The target was large ribosomal subunit protein bL21.

Target sequence: MAAMLAIIELGGKQYLVKEKTILRVEKIEAEEGKSTDAEKVILVSDAGSTKIGTPYLKGAKVELKVLGAGKSDKVFVFKMKAKKRYKKGQGHRQLYTDVQVTKIQV

Starting nanobody (VHH), numbered sequentially along the chain: QVQLQESGGGLVQAGGSLRLSCAASGSTSGIIEMGWYRQAPGKEREFVAAIFIGDVTLYADSVKGRFTISRDNAKNTVYLQMNSLKPEDTAVYYCAVIILRRAPRKYWGQGTQVTVSS

All structures and effects on binding described here were predicted by computation, not measured in a laboratory.

The first trial made R102W in the starting design, which served as the initial template. Arg102, in the binder's CDR3, only grazed the target's Pro55. Predicted affinity was lower. Tryptophan made the same marginal contact, so the contacts did not explain the loss; a large aromatic ring may be poorly suited to this peripheral position.

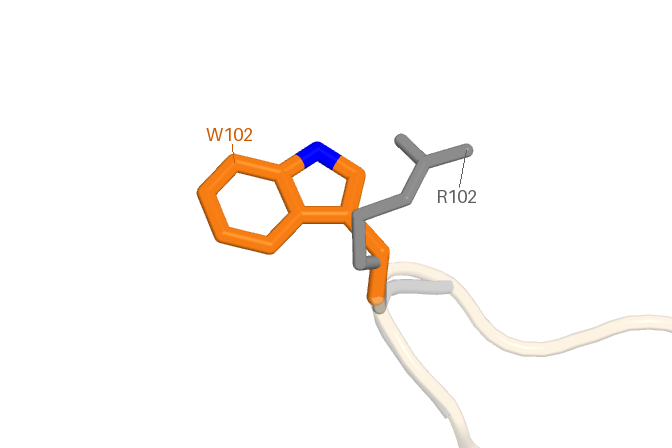
R102W is shown with the old side chain gray and the new one orange; target residues, blue in close-ups, are too distant to be drawn here. Throughout, dashed lines are the polar contacts of just the one model drawn; some don't hold up in repeat predictions, and the text doesn't count them.

K106R changed a CDR3 lysine that lay just within reach of the target's Ile52. The substitution was expected to enhance affinity, and it entered the template. Arg106 brushed both Thr50 and Ile52 of the target, while binder Phe52 lost contact with target Ser45. The longer reach and broad guanidinium group of arginine may have helped, although such light contacts are thin evidence.

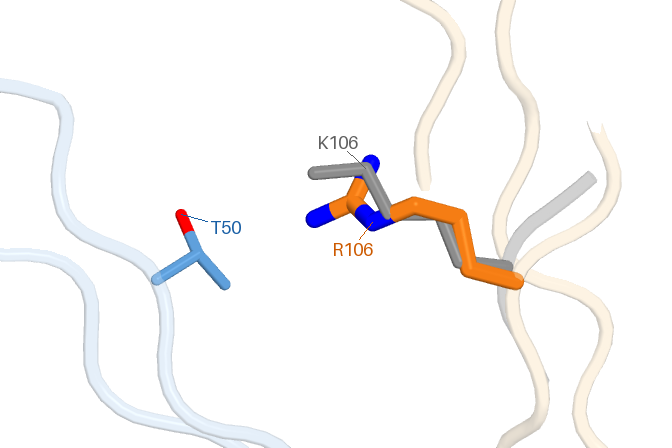
K106R is shown with target Thr50.

In the new template, CDR3 residue Ala103 rested against the target's Thr54 and Pro55. With A103S, predicted affinity was essentially unchanged, and alanine was retained. Serine touched Pro55 but not Thr54, and was probably small enough to occupy much the same space.

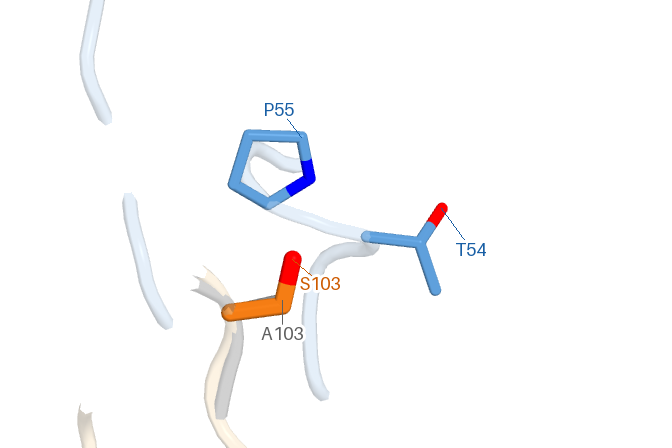
A103S is shown with target Thr54 and Pro55.

L100H replaced a CDR3 leucine that lay against target Gln14 and Ile42. No appreciable effect on affinity was predicted, so the template stood. Histidine kept the same partners, suggesting that its ring could stand in for leucine. Elsewhere, binder Ile32, Ile53 and Ile98 gained contacts with target Leu43, Leu16 and Ile52, respectively.

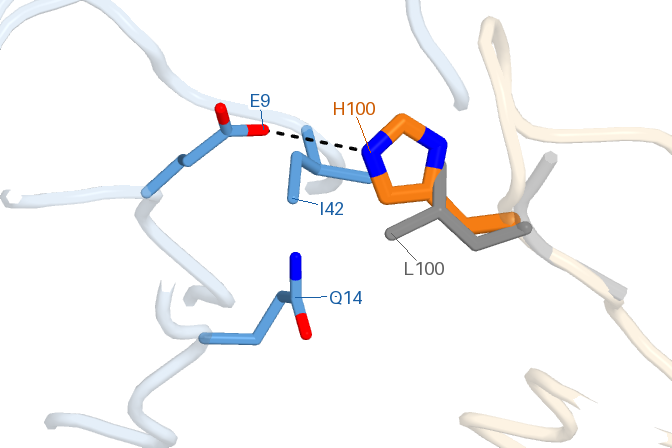
L100H is shown with target Glu9, Gln14 and Ile42.

The same leucine, beside target Gln14 and Ile42, was next exchanged in L100R. Predicted affinity again stayed about level, and leucine remained. Arg100 kept the packing against Ile42 while forming a salt bridge with target Glu9 and hydrogen bonds to target Gln14 and Tyr56. Polar groups must shed water to pair with each other, a cost that may have cancelled the benefit.

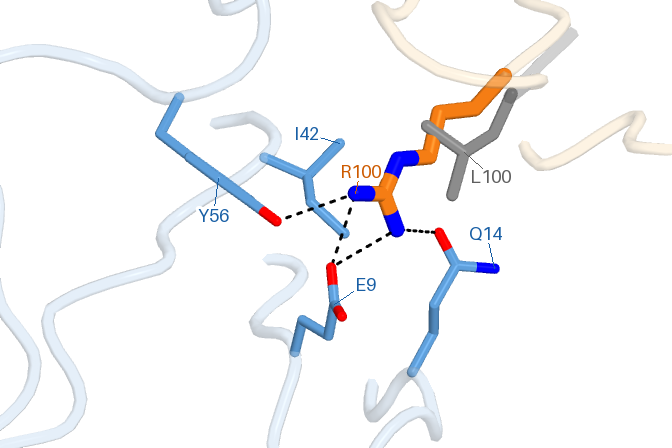
L100R is shown with target Glu9, Gln14, Ile42 and Tyr56.

P104D altered a CDR3 proline that sat among the target's Ile42, Ile52, Gly53 and Pro55. Predicted affinity was far lower, and the complex could not be modelled reliably. The proline ring probably fitted this largely nonpolar patch and stiffened the loop, whereas a charged aspartate would do neither.

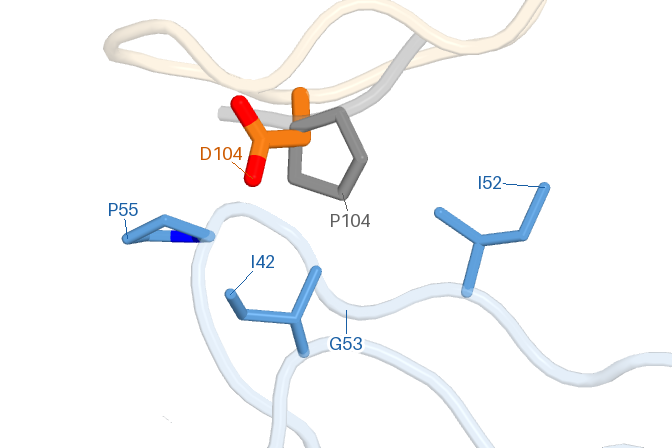
P104D is shown with target Ile42, Ile52, Gly53 and Pro55.

In CDR2, L58A shortened a leucine that contacted target Leu5. This was expected to reduce affinity. Ala58 had no consistent contact with the target, and although binder Phe52 regained target Ser45, the loss of hydrophobic packing against Leu5 apparently mattered more.

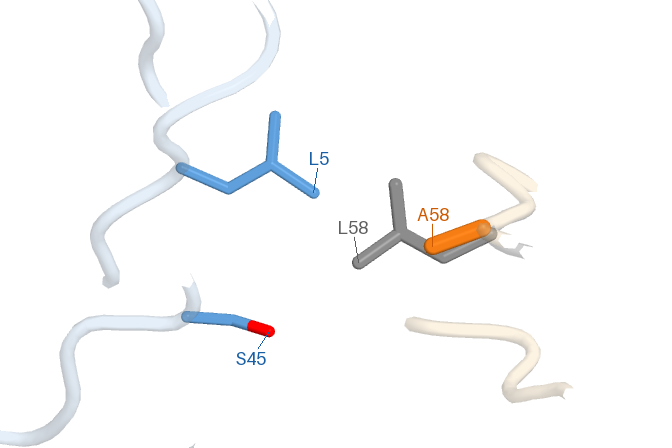
L58A is shown with target Leu5 and Ser45.

Ile53, also in CDR2, leaned on target Ile7 and Gln14. The substitution I53P left predicted affinity much as it was and was not adopted. Proline merely skimmed target Leu16, but binder Phe47, Val56 and Leu58 picked up contacts with target Ala47, Leu5 and Ser45, respectively. These gains may have offset the local loss.

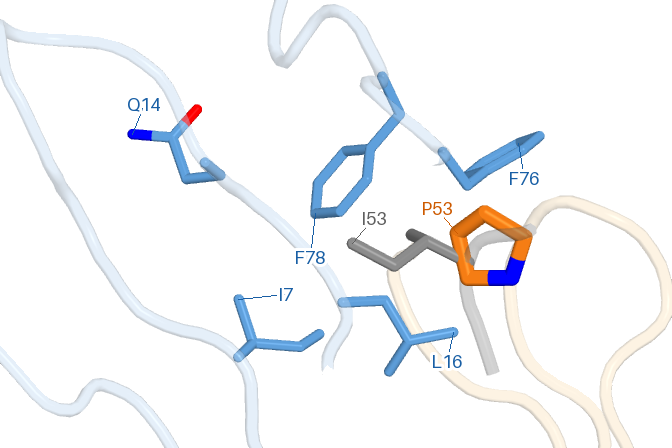
I53P is shown with target Ile7, Gln14, Leu16, Phe76 and Phe78.

R102K returned to the CDR3 arginine at the fringe of target Pro55. It was expected neither to enhance nor to reduce affinity, and arginine stayed. Lysine made the same glancing contact. Taken with the tryptophan result, this suggested a preference for a flexible, positively charged side chain.

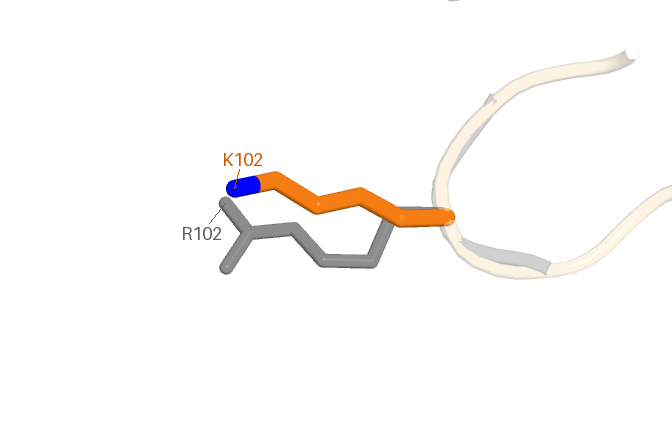
R102K is shown with no target residue near enough to be drawn.

I32D changed a CDR1 isoleucine that contacted target Ile7. The substitution was expected to reduce affinity greatly, and no trustworthy binding arrangement emerged. A likely cause was the cost of pressing a carboxylate against a hydrocarbon side chain, which cannot replace its hydrogen bonds to water.

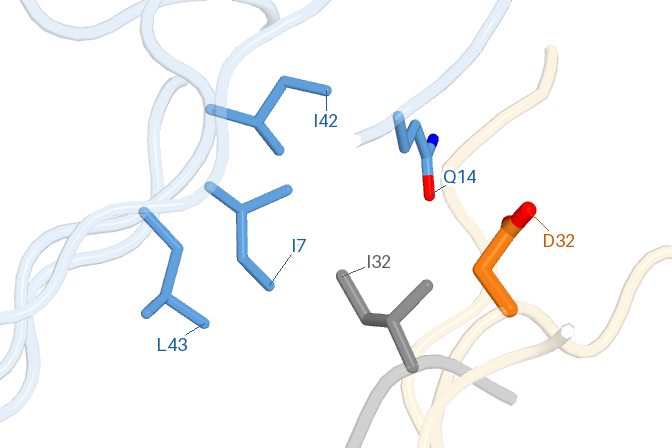
I32D is shown with target Ile7, Gln14, Ile42 and Leu43.

I32V replaced the same partner of target Ile7 with valine. Predicted affinity was lower. Val32 still reached Ile7, but binder Ile53 no longer did, and new contacts from binder Val56 and Ile98 did not make up the difference. The position seemed to need the bulk of isoleucine as well as its nonpolar character.

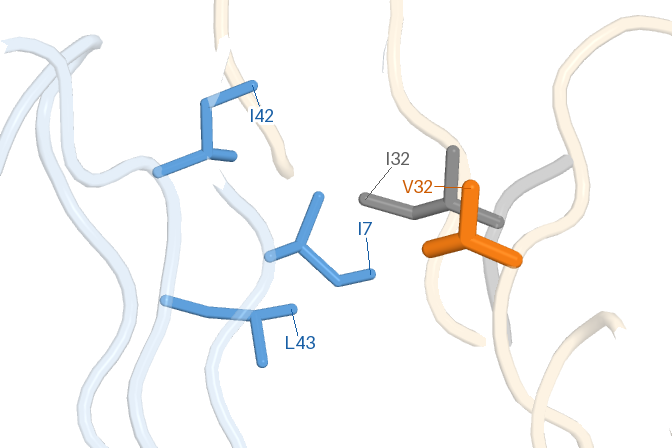
I32V is shown with target Ile7, Ile42 and Leu43.

V56I added a carbon to a CDR2 valine that rested on target Leu16. The variant had a much lower predicted affinity. Ile56 touched target Leu5 as well as Leu16, so the contacts alone did not account for the drop. Crowding in an already snug space was one possibility.

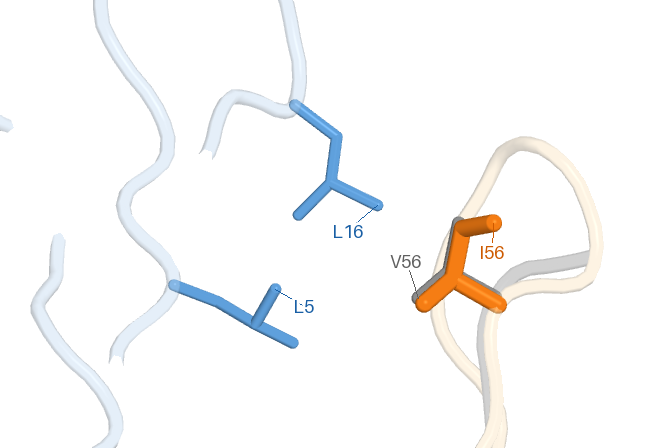
V56I is shown with target Leu5 and Leu16.

In R106V, valine replaced the CDR3 arginine that lightly touched target Thr50 and Ile52. A large reduction in affinity was expected. Valine packed against Ile52, but binder Ile53 lost target Ile7, and the framework residue Phe47 shifted from target Gly48 to Ala47. Firmer local packing apparently could not replace a long, charged side chain.

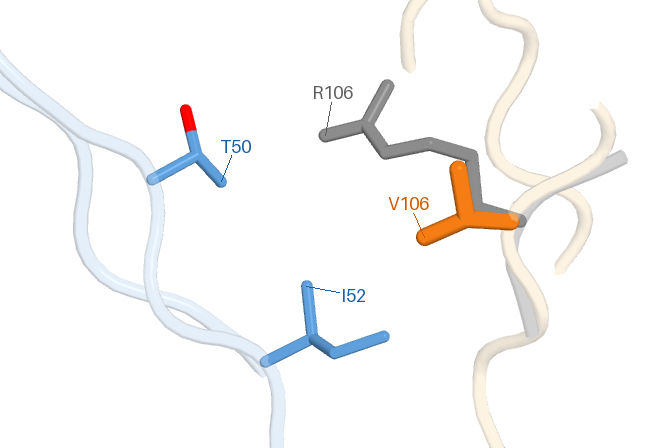
R106V is shown with target Thr50 and Ile52.

A103L enlarged the CDR3 alanine that lay against target Thr54 and Pro55. Predicted affinity was lower than that of the template. Leucine reached the same partners and no others. Since serine had been tolerated, the spot beside this target loop probably suited a small residue.

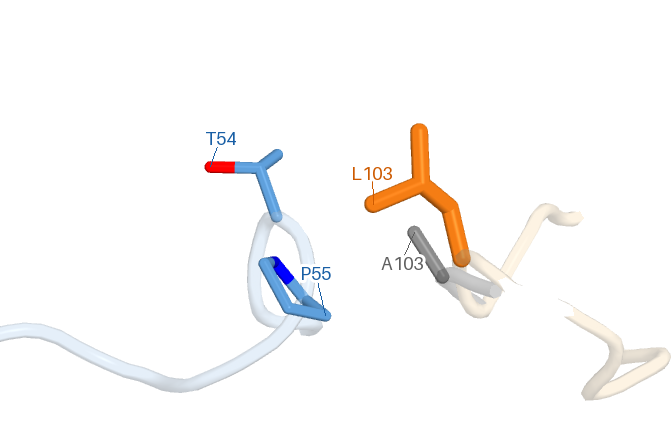
A103L is shown with target Thr54 and Pro55.

R106A placed alanine at the binder position where arginine brushed target Thr50 and Ile52. This was expected to reduce affinity sharply. Ala106 kept only a faint contact with Ile52, and binder Leu58 lost target Leu5. Across lysine, arginine, valine and alanine, the pattern pointed to length or positive charge as the useful property.

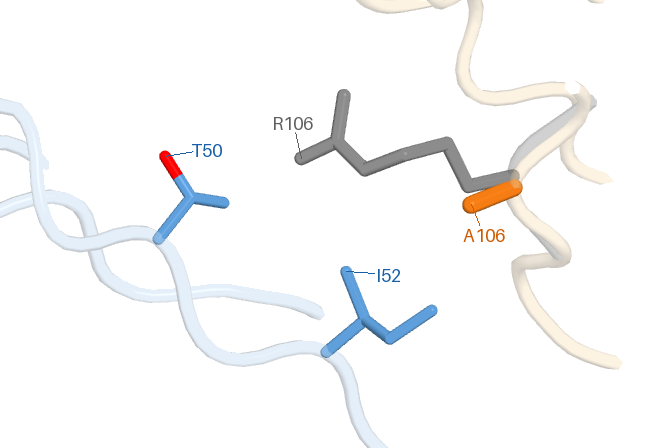
R106A is shown with target Thr50 and Ile52.

P104N put a neutral amide in place of the CDR3 proline that contacted target Ile42, Ile52, Gly53 and Pro55. Predicted affinity was much lower. Asn104 formed hydrogen bonds to the backbone of Gly53 and Pro55, but the nonpolar packing disappeared, and binder Ala103 also lost Pro55. Charge was therefore unlikely to be the whole problem with aspartate; the shape and rigidity of proline probably mattered.

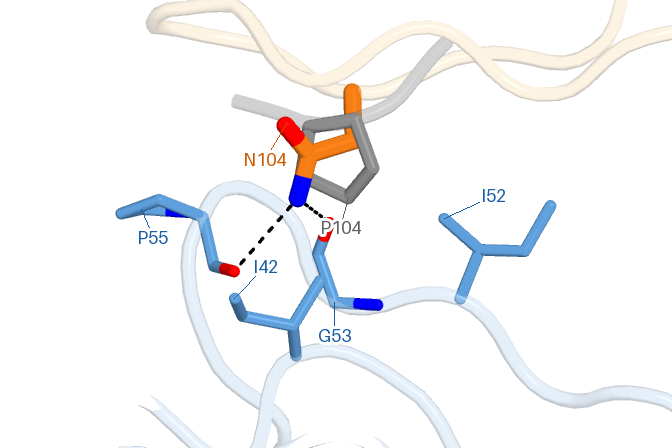
P104N is shown with target Ile42, Ile52, Gly53 and Pro55.

G54Q added a side chain at a CDR2 glycine that had no persistent contact with the target. Predicted affinity was higher, and the substitution was carried into the template. Gln54 packed against target Leu16 and formed a hydrogen bond to its backbone, while binder Ile53 gained Leu16 and binder Ile32 gained target Leu43. Glutamine probably helped because it added interactions with a target strand without sacrificing existing packing.

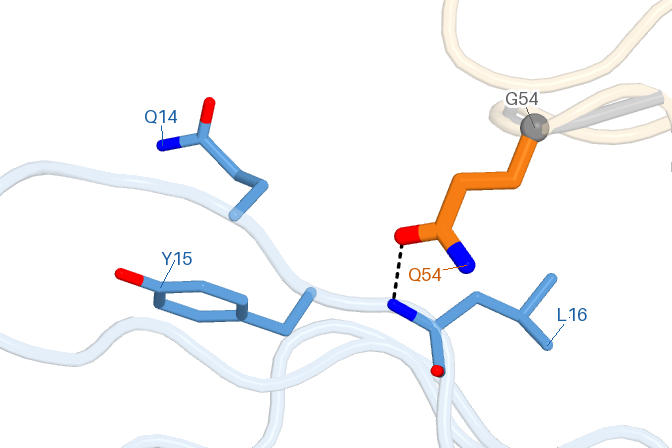
G54Q is shown with target Gln14, Tyr15 and Leu16.

The best design overall was G54Q+K106R. Its predicted affinity was far higher than that of the starting nanobody, and its interface was modelled with confidence.

Final sequence: QVQLQESGGGLVQAGGSLRLSCAASGSTSGIIEMGWYRQAPGKEREFVAAIFIQDVTLYADSVKGRFTISRDNAKNTVYLQMNSLKPEDTAVYYCAVIILRRAPRRYWGQGTQVTVSS

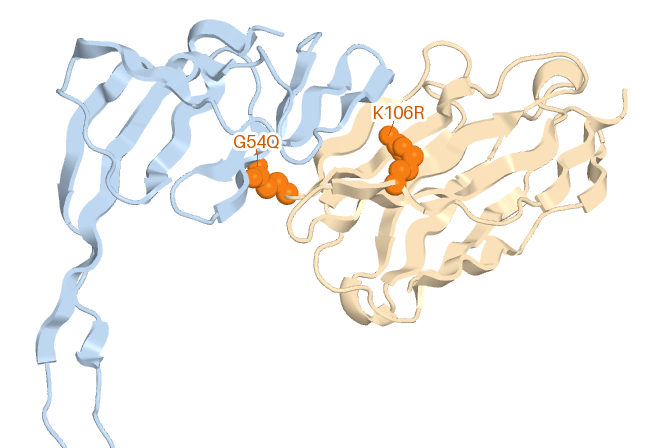
The whole final complex is shown with the target pale blue, the binder pale orange and the side chains of G54Q+K106R as orange spheres.

The predictions favored a binder that covered the target's nonpolar strand residues with closely fitted side chains. Binder Ile32 lay on target Ile7 and Leu43, while Phe52, Ile53, Val56 and Leu58 of CDR2 together covered target Leu5, Ile7 and Leu16. In CDR3, Pro104 fitted against target Ile42, Ile52, Gly53 and Pro55. Size mattered, with isoleucine preferred at binder position 32, valine at 56, leucine at 58 and a small residue at 103. Around this core, the predictions favored glutamine at 54 to reach the backbone of target Leu16, arginine at 106, and arginine or lysine at 102. Binder positions 53 and 100 tolerated the replacements tried, without gain.

The changes to avoid were charge at binder position 32, polar replacements for Pro104, smaller side chains at 32 and 58, added bulk at 56 and 103, tryptophan at 102, and short, uncharged residues at 106. New hydrogen bonds accompanied higher predicted affinity when they came with added packing, but did not compensate for its loss.